Substitutions in a nanobody directed at a DUF1659 domain

An aspartate on one helix of the target, a DUF1659 domain-containing protein from Pseudoalteromonas sp., placed a negative charge at the end of a largely nonpolar site bordered by an open strand edge. Variants of a 118-residue nanobody were evaluated against this site. All structures and binding changes came from computational prediction, and none was measured experimentally.

Target sequence: MASNIKFFEAKATFVYTVGKQQGSITVGAKSSISKNEDDWKISLALQAGQEVSEKLDTVLSAISLSFQSMELMDEDD

Starting nanobody sequence: QVQLVESGGGLVQAGGSLRLSCAASGSISSISAMGWYRQAPGKERELVAAIHLDNGLRYYADSVKGRFTISRDNAKNTVYLQMNSLKPEDTAVYYCAAKDHVTDRRYWGQGTQVTVSS

The predicted pose of the binder on its target:
């Protein structure tokens, strides 16, 4: 995968760590602007962090995310 | 116009540690994230770790989880990558990167070589 292929939709799974708590979270999004794989990882990590922050009632700076997997999807019709 | 200066690379034995630094300067007010990429010979560049500068959220590739720690100095626009329990497969050129959220541009440092010997 040595290309700058861009996608309008992605779904990613992260392992999160907050202190001694660990878990897994899967988030996805569609974008009106296409993104390459690295941009999707960073964008979805922020979304995942926000969801973990709400779930655990903690601040974003206390959250560490580890990338696990990502699905890059074709445009919808 | 963003300049990124990396330091801290070198040769280290397996199991050892290194700490990389990246200082950002120039027109940095709209930089929203900084991080580290690496590229080994014959492989594609990969994102290793990133930190969101305004909220502190940290991100890691699965391959470095539990061994590498990204951090920043809030008083300076400097990020660090603490690399522990280094393995030969961590051998690569490590590049600092910064993302400008206004222009959507990514800036790159010149890279620093990390070599892990057995």
């Amino acid at each position: 995968m040595a290309s700058n292929i861009k996608f309008f939709e992605a779904k990613a799974t992260f392992v999160y760590t907050v202190g001694k708590q660990q878990g897994s979270i899967t988030v996805g999004a569609k974008s009106s602007i296409s993104k390459n794989e690295d941009d999707w990882k960073i964008s979805l990590a922020l979304q995942a962090g926000q969801e973990v922050s709400e779930k655990l009632d903690t601040v974003l700076s206390a959250i560490s995310l580890s990338f696990q997997s990502m699905e890059l999807m074709d445009e919808d019709d | 116009q963003v300049q990124l200066v990396e330091s801290g690379g070198g040769l280290v034995q397996a199991g050892g540690s290194l700490r990389l630094s990246c200082a950002a300067s120039g027109s940095i007010s709209s930089i929203s994230a900084m991080g580290w990429y690496r590229q080994a010979p014959g492989k594609e560049r990969e994102l290793v770790a990133a930190i969101h500068l305004d909220n502190g959220l940290r991100y890691y590739a699965d391959s470095v989880k539990g061994r590498f720690t990204i951090s920043r100095d809030n008083a300076k626009n400097t990020v660090y990558l603490q690399m522990n329990s280094l393995k030969p497969e961590d051998t690569a050129v490590y590049y600092c990167a910064a993302k400008d959220h206004v222009t959507d541009r990514r800036y790159w440092g010149q890279g620093t070589q990390v070599t892990v010997s057995s």

Residues were numbered sequentially along each chain, without an antibody numbering scheme. In the starting model, the aspartate, target Asp39, formed salt bridges with Lys99 and Arg106 of the nanobody's CDR3, while its neighbor Asp38 paired with framework Arg45. Nanobody Arg58 in CDR2 and framework Tyr60 made backbone hydrogen bonds with the target strand at Leu65 and Phe67. CDR2 residues Leu57 and Tyr59 lay between that strand and the helix. Each mutant was built on, and compared with, the best design so far, termed the parent.

H52G/K99I/R106K was predicted to diminish binding severely. The complex could not be modelled reliably. In the parent, His52 of CDR2 grazed target Ile42 and Leu46, and Lys99 and Arg106 engaged target Asp39. With all of these altered together, the loss could not be assigned to one substitution.

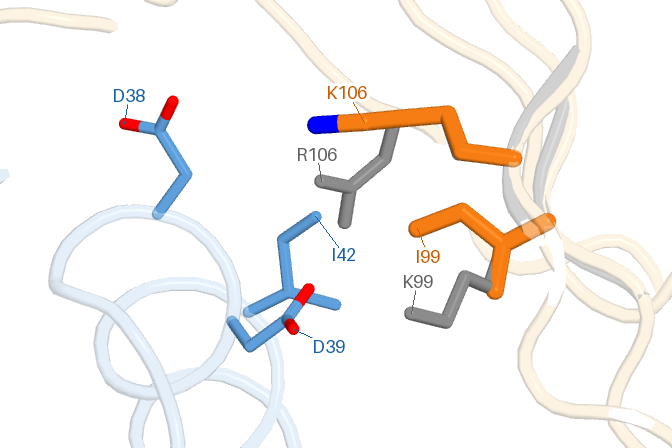
R106K and K99I overlaid on the parent's pose near target Asp38, Asp39 and Ile42, with old side chains in gray, new ones in orange and target residues in blue. Each close-up shows one of several predicted models, with close polar atoms joined by dashes; the text follows the consensus of the predictions, so the two can differ.

T103I was predicted to be tolerated, without benefit. Neither threonine nor isoleucine at this CDR3 position made a persistent contact with the target, so the added hydrophobic surface apparently had nothing to bury against. The starting design remained the parent.

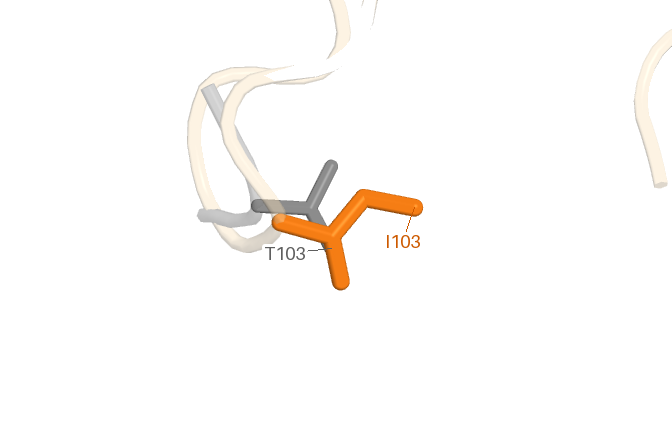
T103I, with no target residue near enough to be drawn.

For R106I, predicted affinity was lower. Arginine had formed a salt bridge with target Asp39, whereas isoleucine only brushed it and could offer the carboxylate neither charge nor a hydrogen bond, a likely cause of the decline. Nanobody Tyr59 also lost contact with target Lys41 and Ala45, although Arg58 and Tyr60 gained contact with target Ser64.

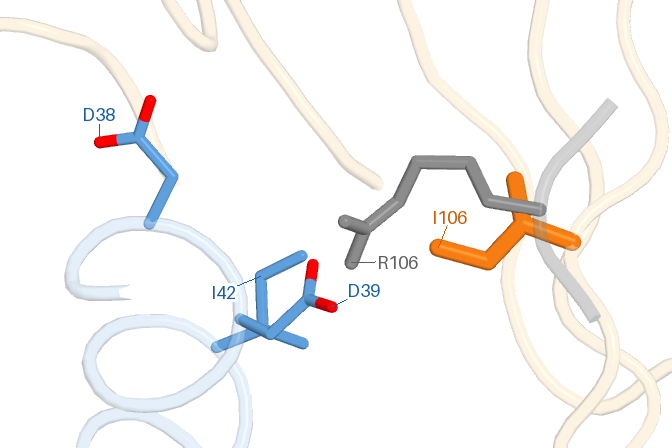
R106I beside target Asp38, Asp39 and Ile42.

A33V/K99I/T103I was predicted to boost binding and became the parent. Val33 in CDR1 came into light contact with target Ile42, which alanine had not steadily reached. Ile99 gave up the salt bridge to target Asp39 and also grazed Ile42, while Ile103 stayed clear of the target. Nonpolar side chains around Ile42 may have repaid the lost charge pair, with Arg106 still serving Asp39, but their separate contributions were not resolved.

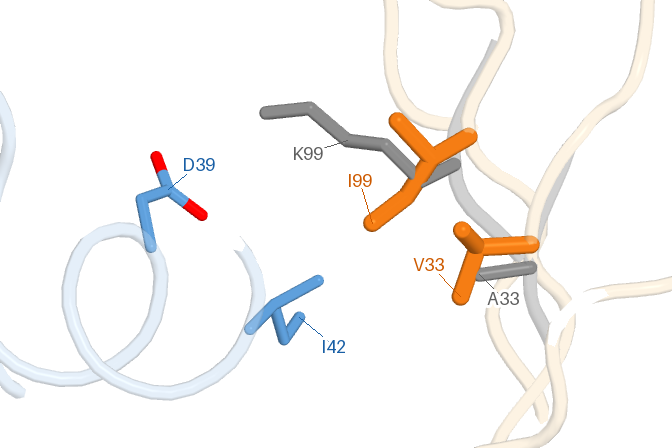
K99I and A33V near target Asp39 and Ile42.

G56S left predicted affinity essentially unchanged and was not retained. Gly56 in CDR2 had made marginal contact with target Leu60 and Ser61. Serine rested against Ser61, and nanobody Tyr60 gained contact with target Ser64, but the closer fit brought no evident advantage.

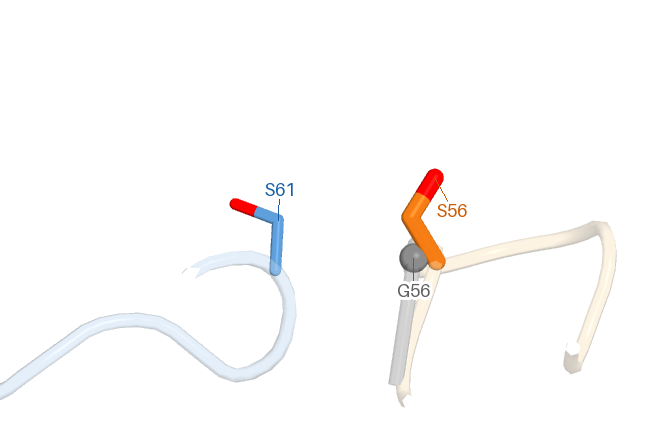
G56S next to target Ser61.

R58F/I99V/R106G was predicted to be highly damaging, and no dependable binding arrangement emerged. Parental Arg58 hydrogen-bonded to the backbone of target Ser61 and paired through its own backbone with target Ile63 and Leu65. Phenylalanine lacked a side-chain donor, glycine at 106 removed the salt bridge partner of target Asp39, and valine shortened the side chain near target Ile42. Any of these could have contributed.

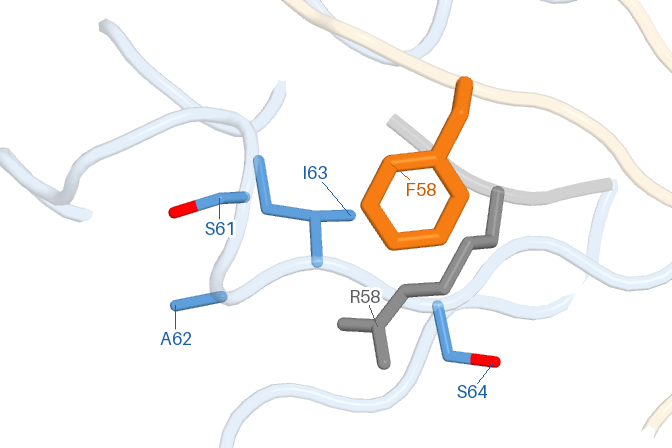
R58F beside target Ser61, Ala62, Ile63 and Ser64.

With R58N alone, predicted affinity was much lower. Asparagine kept the backbone pairing with target Leu65 and both contacted and hydrogen-bonded to target Ser64, but the bonds to Ser61 and Ile63 disappeared. A new polar contact evidently did not replace what arginine had provided along the strand in this parent.

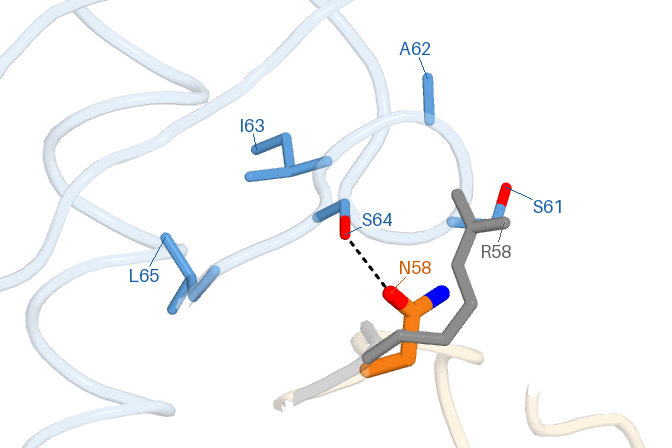
R58N along the target segment from Ser61 to Leu65.

N55E/G56D/R58G was predicted to be tolerated, and the parent was kept. Gly58 retained only the backbone pairing with target Leu65. Glu55 lost asparagine's backbone bond to target Ser61 but lay against target Leu46 as well as Leu60, and Asp56 contacted Ser61. Nanobody His52 also settled against target Ile42 and hydrogen-bonded to its backbone. These gains may have offset the loss of arginine, which was therefore not indispensable in every setting.

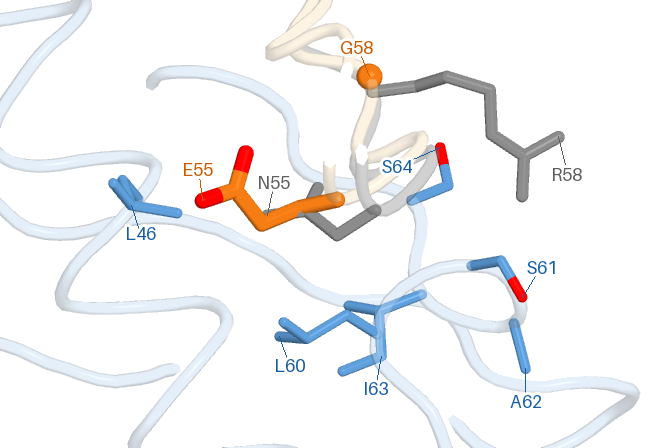
R58G and N55E near target Leu46 and the segment from Leu60 to Ser64.

G56L had no appreciable effect on predicted binding. Like serine before it, leucine leaned on target Ser61, while nanobody Arg58 lost its backbone bond to target Ile63. Position 56 thus accepted both a small polar and a larger nonpolar side chain without favoring either.

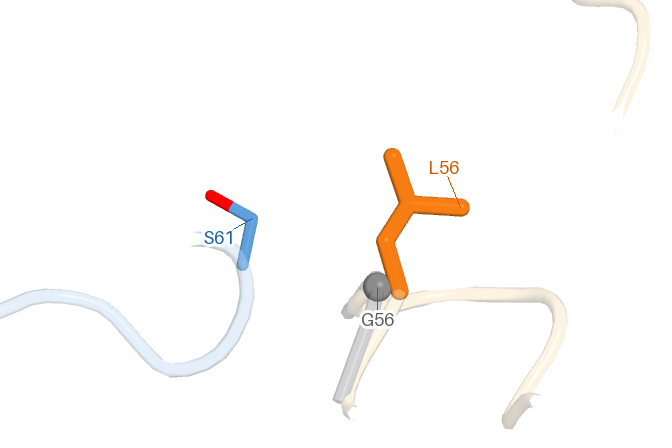
G56L next to target Ser61.

R106K was predicted to be advantageous and was carried forward. Lysine preserved the salt bridge that arginine had made with target Asp39. Its more compact charged group may have fitted better, but the contacts themselves did not explain the gain. The same substitution had been part of the damaging first mutant, showing how a combination could mask a useful change.

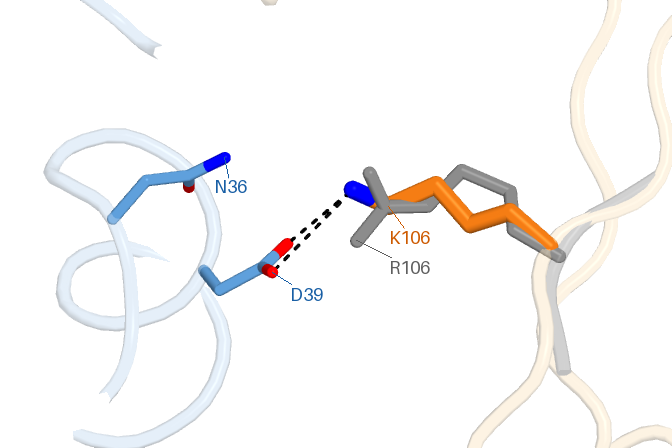
R106K near target Asn36 and Asp39.

G56R/R58Y/I99N was predicted to diminish binding sharply, leaving the nanobody without a credible position on the target. It put a large cation beside target Ser61, exchanged the arginine that bonded to the Ser61 backbone for an aromatic ring, and placed a polar amide near target Ile42. The individual costs could not be separated.

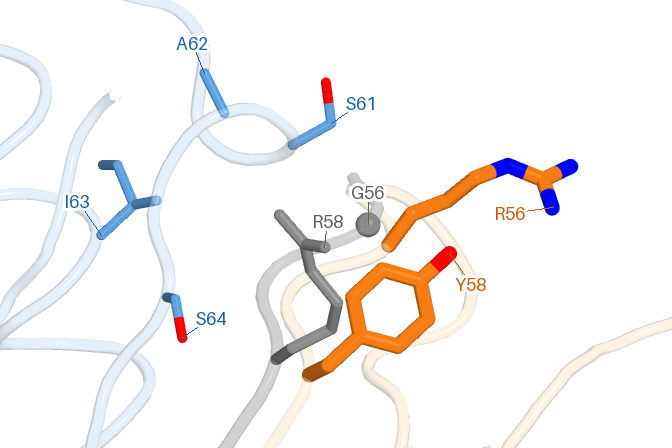
R58Y and G56R beside target Ser61, Ala62, Ile63 and Ser64.

For L53I, predicted affinity matched that of the parent, which was kept. Neither isomer at this CDR2 position engaged the target consistently. Elsewhere, nanobody Leu57 gained contact with target Leu60, and framework Glu44 lost a hydrogen bond to the backbone of target Ser3.

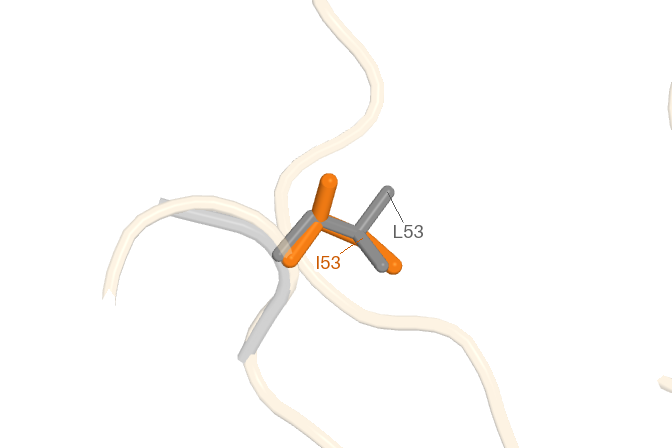
L53I, with no target residue close enough to appear.

N55D/G56L/Y59T was predicted to diminish binding. Asp55 reproduced the contacts of asparagine, and G56L had been neutral alone, which cast suspicion on position 59. Tyrosine had spanned target Phe14, Lys41, Ala45 and Phe67. The smaller threonine kept Phe14 and Ala45 and reached Leu65, but lost Lys41 and Phe67, probably leaving the space between helix and strand underfilled. Nanobody Leu47 also parted from target Ile42, and the bonds from nanobody Glu44 and Arg58 to target Ser3 and Ile63, respectively, were lost.

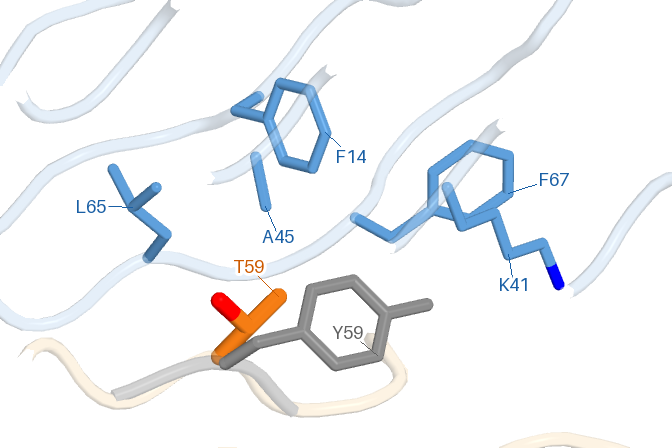
Y59T among target Phe14, Lys41, Ala45, Leu65 and Phe67.

G56M/L57I/R58K was predicted to be neutral and was not adopted. Lys58 kept arginine's hydrogen bonds to target Ser61, Ile63 and Leu65 and added contact with Ser64, as might suit another long, flexible donor. Ile57 retained target Gly49 but exchanged Leu46, Ile63 and Leu65 for Leu60, while Met56 lay against target Ser61. Nanobody His52 gained contact and a hydrogen bond with target Ile42, and Tyr60 met target Ser64, with no net benefit.

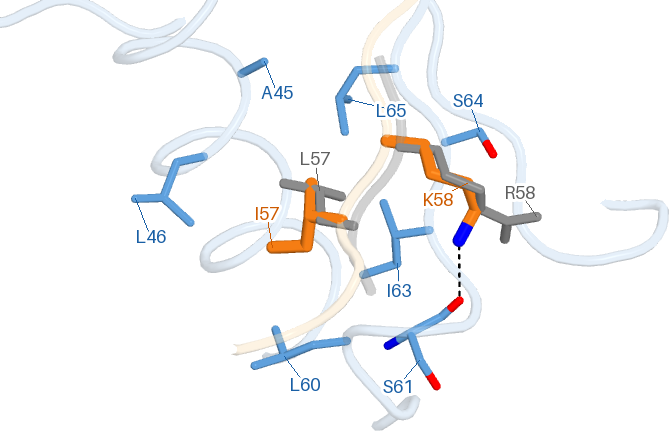
L57I and R58K near target Ala45, Leu46, Leu60, Ser61, Ile63, Ser64 and Leu65.

With N55M/R58S/Y59E, predicted affinity was far lower. The nanobody shifted on the target. Met55 spread over target Leu46, Gly49, Leu60 and Leu65 but lost the backbone bond to Ser61, and Ser58 no longer held the strand. Glu59 left the pocket that tyrosine had occupied and touched target Ile42 instead, while framework Tyr37 moved from target Asp38 to Asp39. A carboxylate was probably ill suited to that largely nonpolar pocket, although its effect was not isolated.

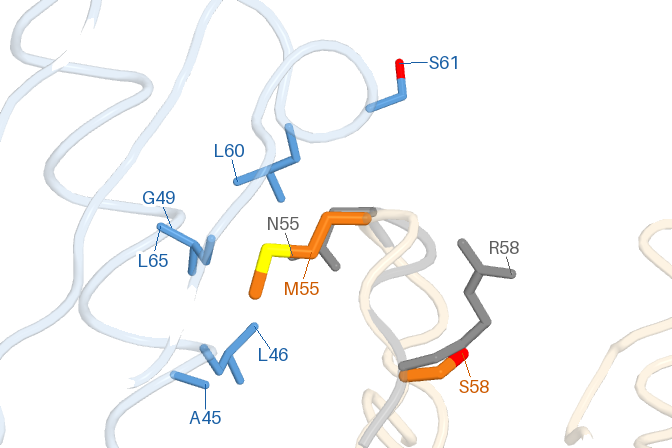
N55M and R58S, with the parent overlaid on the new pose, near target Ala45, Leu46, Gly49, Leu60, Ser61 and Leu65.

G56N/L57T/R58K was predicted to be strongly damaging and yielded no trustworthy complex. Lys58 had been tolerated in an earlier combination, as had varied residues at 56, so L57T was the likeliest cause. Threonine would have brought a smaller, hydroxyl-bearing side chain to the patch of target Leu46, Gly49, Ile63 and Leu65 that leucine had covered.

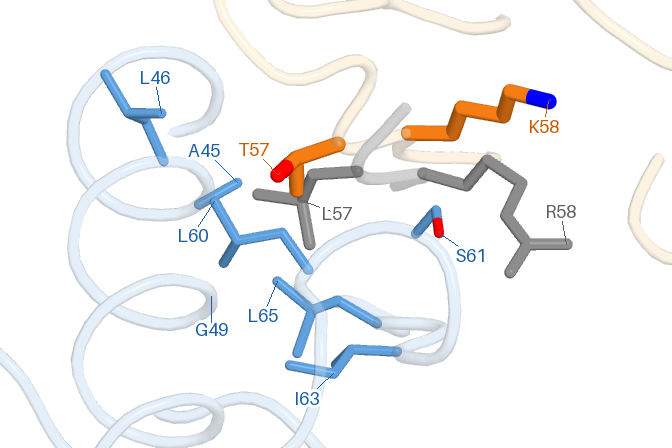
L57T and R58K near target Ala45, Leu46, Gly49, Leu60, Ser61, Ile63 and Leu65.

H52G/L57I/K106H was predicted to boost binding and replaced the parent. His52 had rested on target Leu46, which glycine barely reached. Ile57 contacted target Leu46, Gly49 and Leu60, giving up Ile63 and Leu65. His106 exchanged the salt bridge to target Asp39 for a hydrogen bond, and nanobody Arg58 and Tyr60 both gained contact with target Ser64. Removing the ring at 52 may have made room for the branched isoleucine, which had not reached Leu46 when His52 was present, but no substitution could be credited alone.

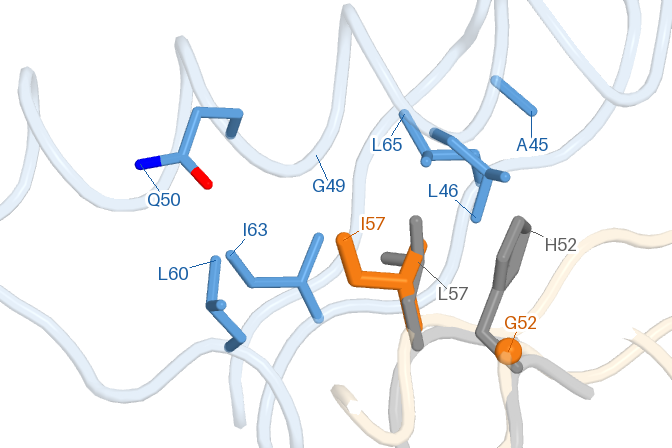
L57I and H52G near target Ala45, Leu46, Gly49, Gln50, Leu60, Ile63 and Leu65.

For G52A/N55F/R58H, predicted affinity was much lower, and the binding mode became uncertain. The mutant added a methyl group near target Leu46 and a bulky ring where Asn55 had met target Leu60 and Ser61. It also replaced the arginine running along the target strand with a shorter histidine. Crowding and lost hydrogen bonds were both plausible explanations.

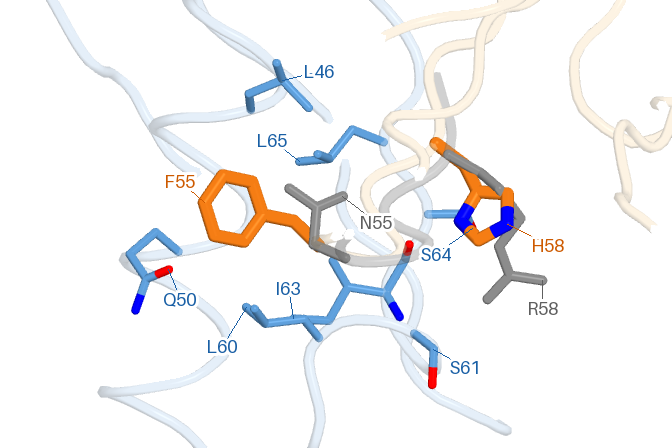
N55F and R58H overlaid on the parent's pose near target Leu46, Gln50, Leu60, Ser61, Ile63, Ser64 and Leu65.

V33T/R58Y/D104Q was predicted to diminish binding greatly, with no reliable placement of the nanobody. Val33 had lain against target Ile42, where threonine would introduce a hydroxyl, whereas Asp104 in CDR3 had no stable target contact. As in every other mutant with a ring at position 58, the arginine that bonded to target Ser61 was gone and the prediction deteriorated, though such rings were never tested alone.

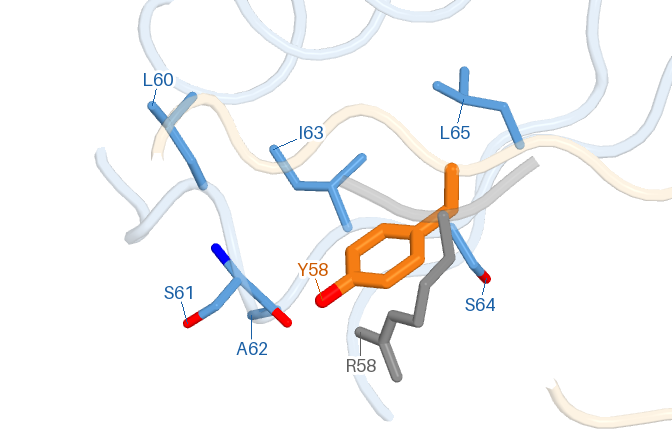
R58Y overlaid on the parent's pose along the target segment from Leu60 to Leu65.

The best design overall was the parent established by H52G/L57I/K106H, which differed from the start by A33V/H52G/L57I/K99I/T103I/R106H. Its interface was modelled with confidence, and its predicted affinity was far higher than that of the starting nanobody.

Best design sequence: QVQLVESGGGLVQAGGSLRLSCAASGSISSISVMGWYRQAPGKERELVAAIGLDNGIRYYADSVKGRFTISRDNAKNTVYLQMNSLKPEDTAVYYCAAIDHVIDRHYWGQGTQVTVSS

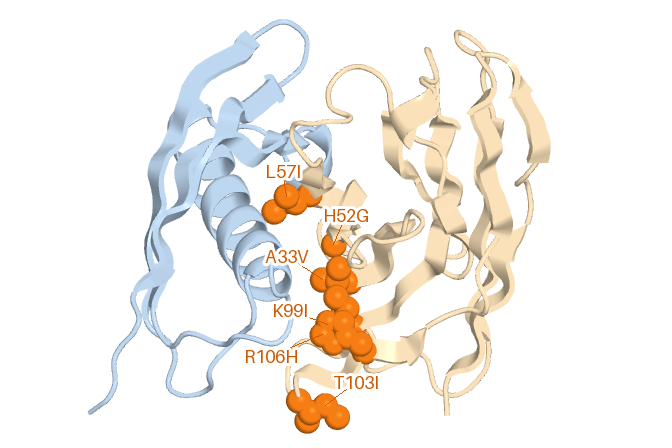
The complete final complex, with the target in pale blue, the nanobody in pale orange and side chains that differ from the start as orange spheres.

The predictions favored a binder that paired with the target strand and filled the nonpolar surface beside it. Nanobody positions 58 and 60 supplied backbone bonds to target Ile63, Leu65 and Phe67. Position 58 was best served by arginine, or possibly lysine, reaching the backbone of target Ser61, while nanobody Asn55 met target Leu60 and Ser61. Tyrosine was preferred at 59, against target Phe14, Lys41, Ala45 and Phe67, and leucine or isoleucine at 57, over target Leu46 and Gly49. Target Ile42 was covered by nanobody Val33, Leu47 and Ala50, and the best design also carried Ile99 and Gly52, both introduced in combinations. Target Asp39 favored a charged or hydrogen-bonding partner at 106, with lysine outperforming arginine and histidine serving in the best design.

The predictions argued against isoleucine at 106 and asparagine at 58, each damaging alone. From combined substitutions, they also disfavored rings at 58, threonine at 57, and threonine or glutamate at 59. Shortening residue 58 to glycine was tolerated only alongside other CDR2 changes, and single substitutions at 53, 56 and 103 offered no predicted gain.